Client: My target is a TfoX N-terminal domain-containing protein from Nitrososphaerota: MPNYHSLKNKVAEIPKVTTKPMFGYQCYSISGKFFVGFSNKNDWQVIIRLPKEEQQIAIKTNGIKPFSHGAKMGWIEVNSTLVTNNSALKWVKKGHEYAKSLAKQ

My starting nanobody is: QVQLQESGGGLVQAGDSLRLSCTTSGSTFSRLIMGWFRQAPGEEREFGASISDSSATSYADSVKGRFTISRDNAKNTVYLQMNSLKAEDTAVYYCAALRFYPGRRYNDTEYWGQGTQVTVSS

How does it sit?

Consultant: Every structure and effect on binding here comes from computation, not from experiment. Numbering is sequential along each chain.

Binder I33, F37, S50, A96, L98 and E110 gather around the target's loop residue F23. CDR2 meets target S68 and H69. In CDR3, F100 rests on target R49, M73 and W75, D108 forms a salt bridge with target R49, and several backbone groups hydrogen-bond to target K33.

Client: What do R31I in CDR1 and S54T in CDR2 do?

Consultant: They are predicted to be harmless but bring no gain, so the start remains the working design. Neither residue at binder position 31 holds a steady contact. T54 packs against target K72, which serine only grazes.

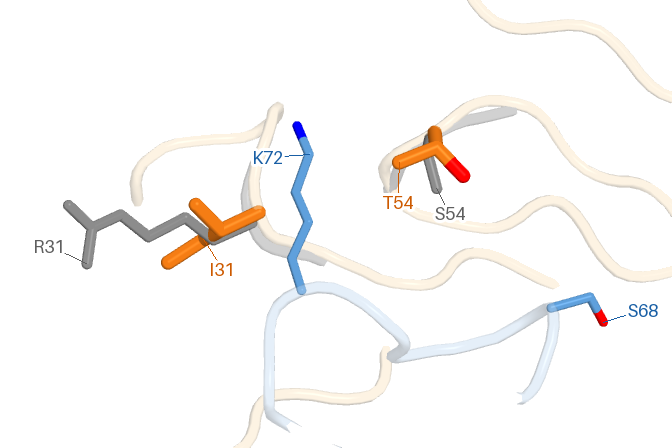
R31I and S54T near target S68 and K72, with old side chains gray, new ones orange and target residues blue. The close-ups each come from a single predicted structure, whose polar contacts are dashed; a bond that most other predictions lack is treated as absent in the text.

Client: And T57I in CDR2 with Y101W in CDR3?

Consultant: This step is predicted to be very harmful. Binder T57 brushes target H69, and Y101 bonds to target K33 through its backbone. The variant has no reliable placement, so its contacts cannot explain the loss.

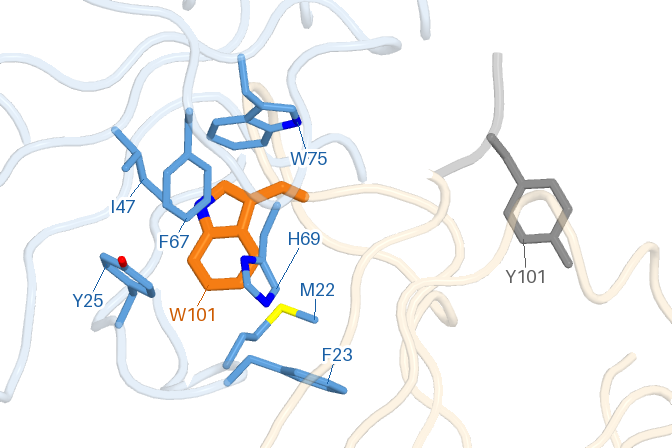
Y101W overlaid on the earlier pose, with target F23, H69 and W75.

Client: What about D53Y in CDR2 and P102W in CDR3?

Consultant: They are predicted to be very harmful, leaving the binding mode uncertain. Binder D53 lightly touches target K72 and M73, and P102 skims target K33, L102 and Q105. Large rings may not fit here, or may reshape the loops.

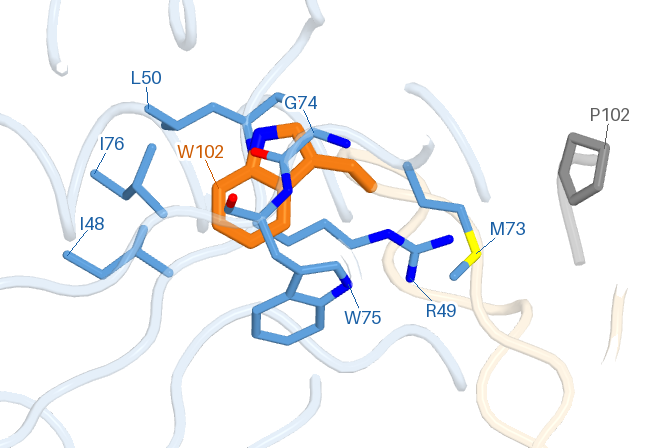
P102W overlaid on the earlier pose, with target R49, M73 and W75.

Client: Suppose I33S in CDR1 joins S54T and Y106E in CDR3?

Consultant: The combination is predicted to be severely harmful, with no dependable pose. Binder I33 lies against target F23, H69 and M73, while Y106's backbone bonds to target K33. Lost packing or added charge could matter, but neither is isolated.

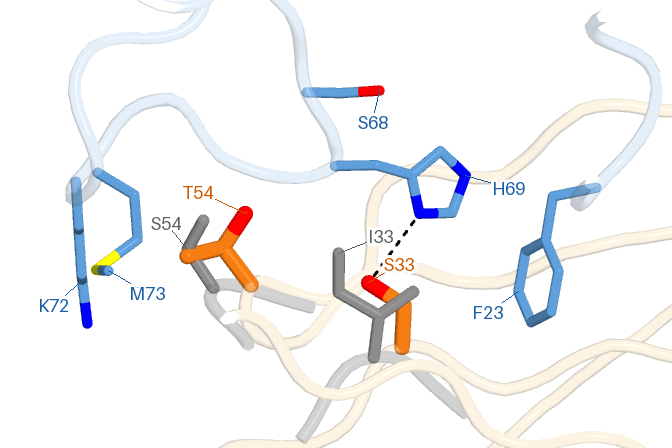
I33S and S54T with target F23, S68, H69, K72 and M73.

Client: How does G35P in CDR1 fare with S54G and Y59M in CDR2?

Consultant: That step is predicted to be very harmful, and the nanobody cannot be placed confidently. Binder G35 grazes target F23, S54 grazes target K72, and Y59's backbone bonds to target K41. Replacing glycine with rigid proline may distort the backbone beside F23.

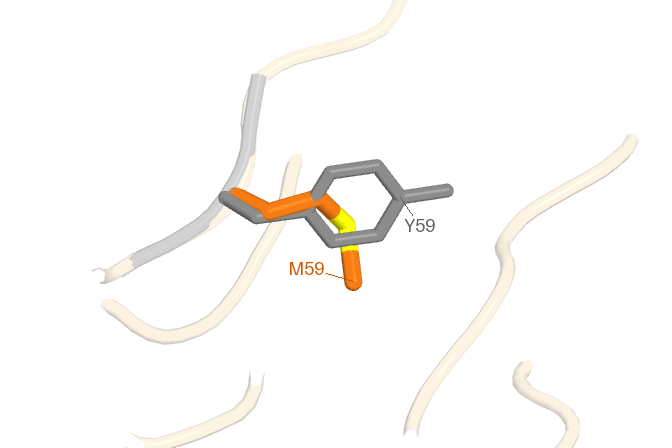
Y59M overlaid on the earlier pose, with no target residue close enough to draw.

Client: What of S54P with E110D in CDR3?

Consultant: The pair is predicted to be strongly harmful, with no trustworthy pose. Binder E110 forms a salt bridge with target K20 and covers target M22 and F23. Shorter aspartate might reach them poorly, or proline might strain CDR2.

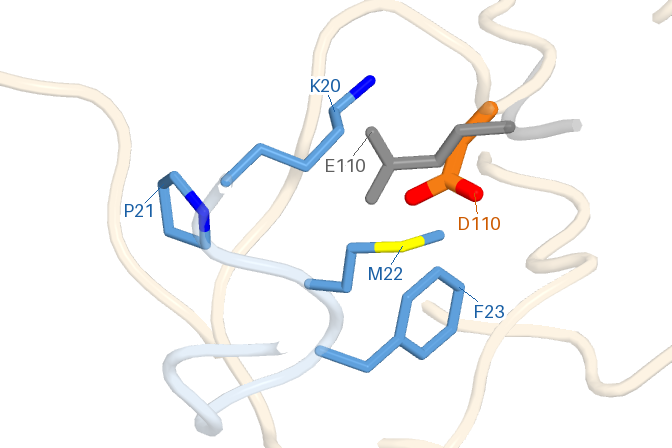
E110D overlaid on the earlier pose, with target K20, M22 and F23.

Client: And S50L in CDR2 with Y101M?

Consultant: These are predicted to be very harmful, leaving the new contacts unknown. Binder S50 touches target F23 and hydrogen-bonds to target H69. Leucine needs more room and has no hydroxyl, though Y101M may share the blame.

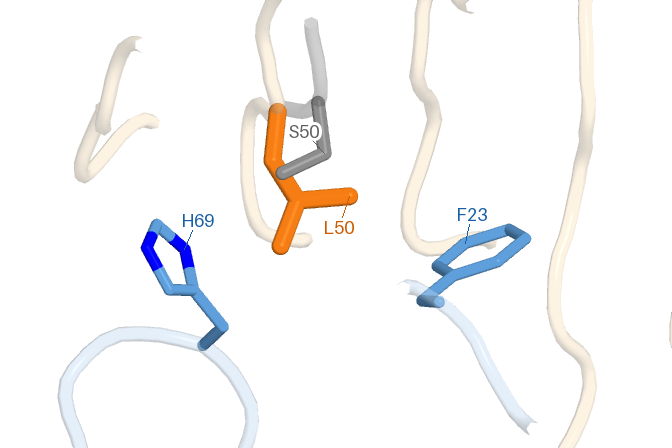
S50L with target F23 and H69.

Client: What happens with I33L and Y101S?

Consultant: This step is predicted to be harmful. Binder L33 keeps target F23 and H69 but loses M73. S101 retains the backbone bond to target K33 and adds bonds to K33 and R49. Binder R104 gains contact with target K104, while G103 loses its backbone bond to target L102. The added contacts apparently do not offset the losses.

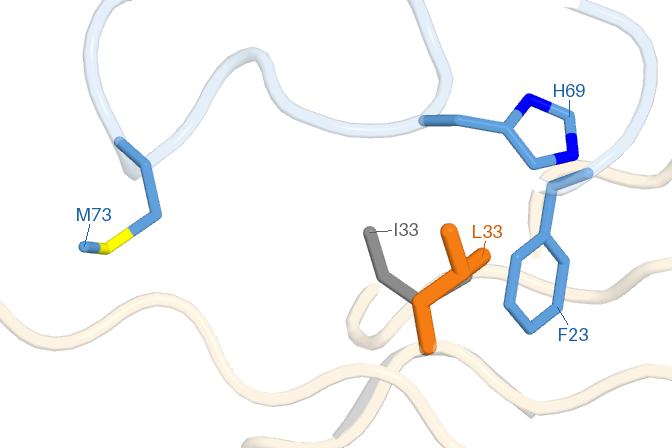
I33L with target F23, H69 and M73.

Client: How about S50Y and Y101I?

Consultant: Together they are predicted to be very harmful, and no reliable pose emerges. Like leucine, tyrosine may crowd the space binder S50 occupies beside target F23 and H69. Again, the substitution at binder Y101 clouds the cause.

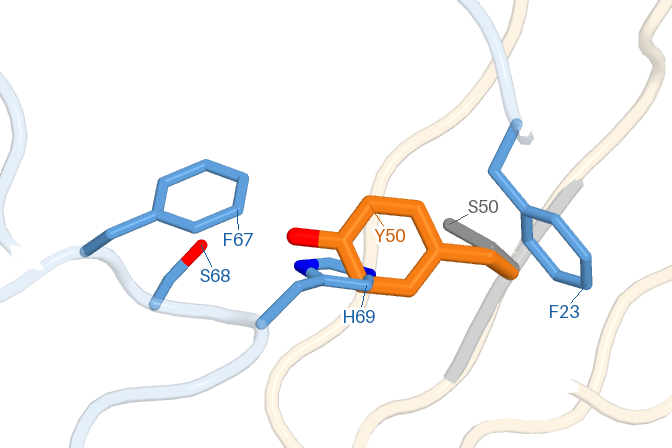
S50Y overlaid on the earlier pose, with target F23, F67 and H69.

Client: What do I33S, S54T and P102R give?

Consultant: They are predicted to be severely harmful, without a credible placement. Serine removes hydrophobic bulk facing target F23, H69 and M73, and arginine removes proline's constraint on CDR3. Their effects cannot be separated here.

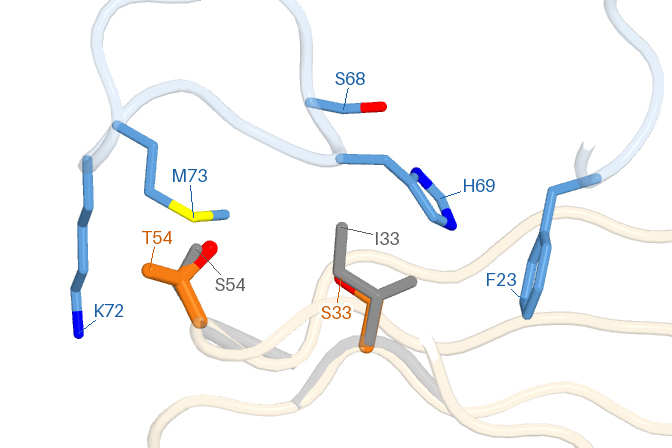
I33S and S54T overlaid on the earlier pose, with target F23, H69 and K72.

Client: And I33P with A96V in CDR3?

Consultant: This pair is predicted to be very harmful, and the pose is unresolved. Both original residues touch target F23, so a kinked backbone or a larger side chain could spoil the ring's seat.

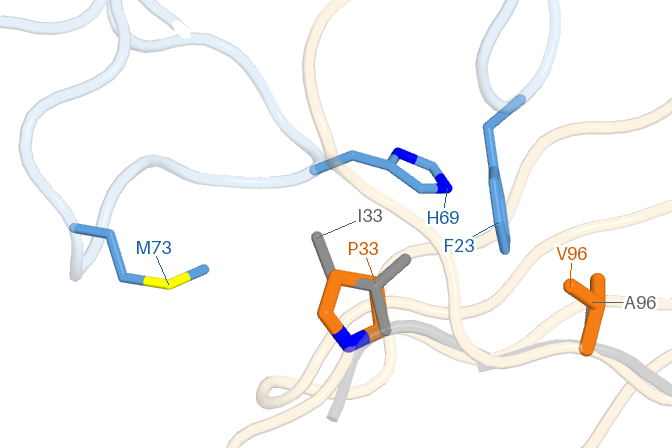
I33P and A96V overlaid on the earlier pose, with target F23, H69 and M73.

Client: What about I33Q with G103L and D108E in CDR3?

Consultant: The trio is predicted to be very harmful, with no dependable new contacts. Binder G103 makes backbone bonds to target K33 and L102. Besides its salt bridge, D108 bonds to the backbone of target G32 and F34. Longer glutamate might upset that geometry, but either companion substitution could be responsible.

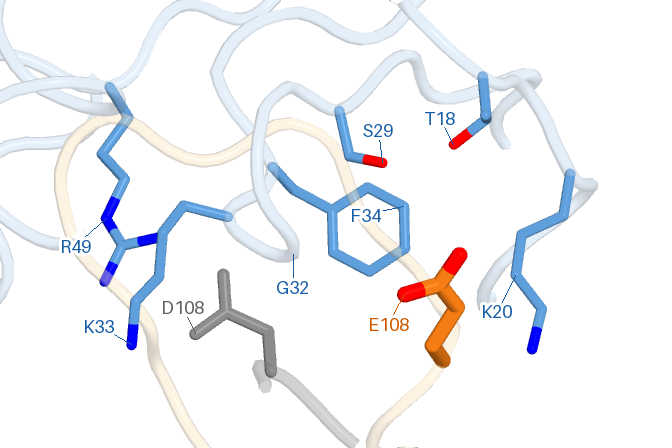
D108E overlaid on the earlier pose, with target G32, K33, F34 and R49.

Client: How do S52G and S54T, both in CDR2, fare?

Consultant: They are predicted to be helpful and enter the working design. Binder S52 bonds to the backbone of target S68 and leans on H69, whereas glycine only grazes H69. T54 now supplies the S68 bond and packs against target K72. Binder D53 gains contact with target M73, and Y59 loses its bond to target K41. Since S54T brings no gain alongside R31I, glycine may be giving threonine room to settle.

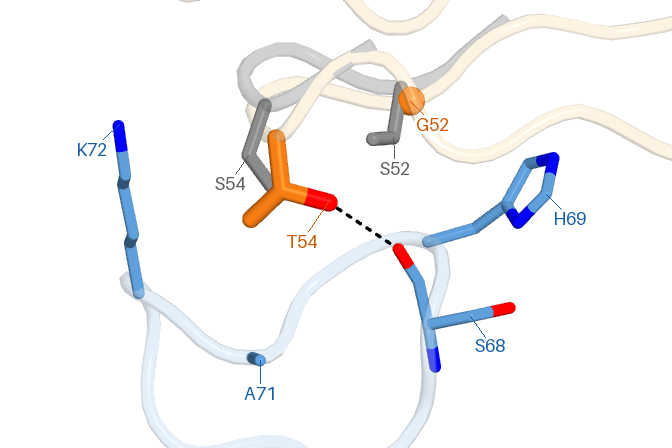
S52G and S54T with target S68, H69, A71 and K72.

Client: What do G103N and N107S in CDR3 do?

Consultant: They are predicted to be harmless, with no real change, and are not kept. Binder position 103 still bonds to target K33 through its backbone, and 107 still touches target G32. Neither contact seems to need the original residue.

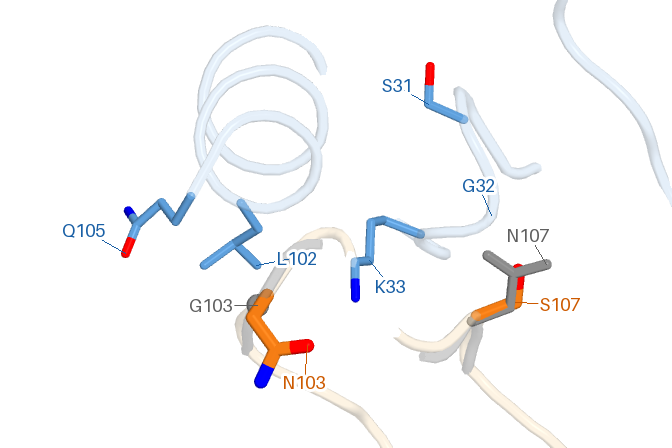
G103N and N107S with target G32, K33 and L102.

Client: And P102R, G103S and E110I?

Consultant: This step is predicted to be helpful, and all three carry forward. Binder I110 gives up the salt bridge to target K20 but stays against M22 and F23, which plausibly suit a hydrophobic partner. R102 brushes a wider patch than proline, adding target R49, K72, M73 and Y98. S103 keeps the backbone bond to target K33. Binder D53 loses its packing with target M73, and F100 with target R49. No single substitution can take the credit.

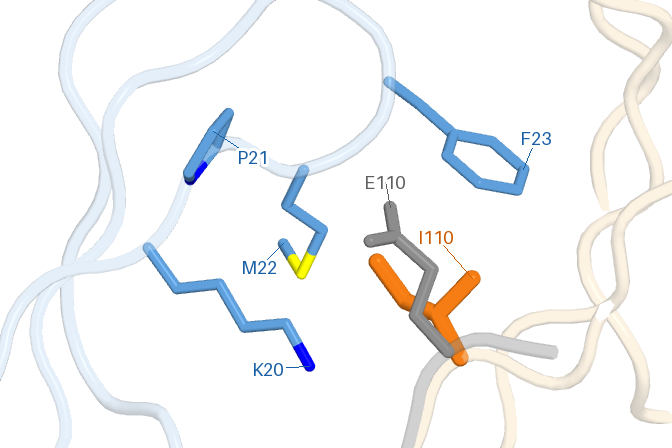
E110I with target K20, P21, M22 and F23.

Client: What about L98G and Y101K in CDR3?

Consultant: These are predicted to be very harmful, yield no reliable pose and are dropped. Binder L98 covers target M22 and F23, where glycine would probably leave a gap. Y101's backbone bonds to target K33 and R49, whose positive charges might repel lysine.

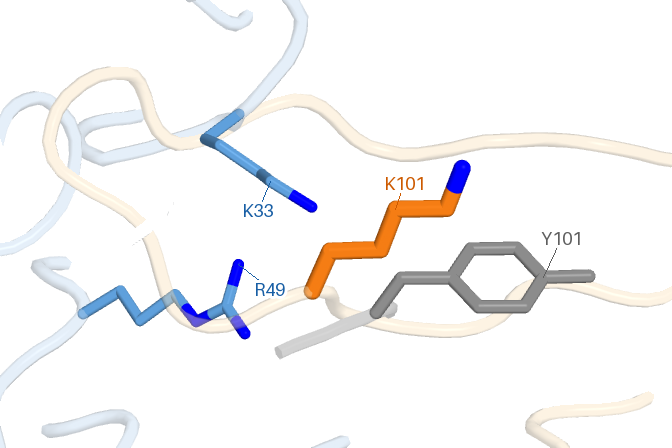
Y101K overlaid on the earlier pose, with target K33 and R49.

Client: What happens with R31I and I33S?

Consultant: The pair is predicted to be helpful and joins the working design. Binder I31 packs against target K72, where arginine has no steady contact. S33 gives up isoleucine's contact with target F23, but stays against H69 and bonds to its backbone. Binder S30 gains a backbone bond to target K72. Both substitutions appear in earlier rejected steps, so their value probably depends on the surrounding sequence.

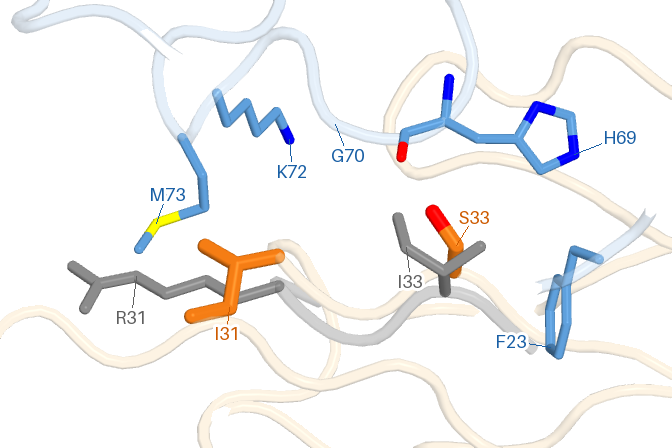
R31I and I33S with target F23, H69, G70, K72 and M73.

Client: Which design is best overall?

Consultant: The one carrying R31I, I33S, S52G, S54T, P102R, G103S and E110I. It is predicted to bind far better than the start, with a confidently modelled interface: QVQLQESGGGLVQAGDSLRLSCTTSGSTFSILSMGWFRQAPGEEREFGASIGDTSATSYADSVKGRFTISRDNAKNTVYLQMNSLKAEDTAVYYCAALRFYRSRRYNDTIYWGQGTQVTVSS

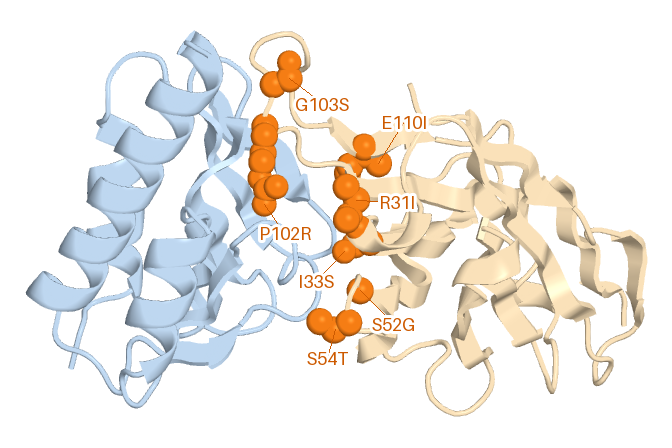
The final complex, with the target pale blue, the binder pale orange and side chains that differ from the start as orange spheres.

Client: What does this target want from a binder?

Consultant: The predictions favor hydrophobic side chains around target M22 and F23, supplied by binder F37, A96, L98 and I110, and an aromatic F100 against target M73 and W75. They retain the short, acidic D108 beside target R49, and a CDR3 backbone that bonds to target K33. Binder R102 and R104 add packing along the target's C-terminal end.

Along the target loop from S68 to K72, they favor small or polar binder residues that hydrogen-bond: S33, S50, G52, D53 and T54, with hydrophobic I31 against target K72.

They argue against bulk at binder position 50, proline at 33, 35 or 54, stripping L98, lengthening D108 and replacing Y101. Each warning is tentative, because those substitutions always come with others.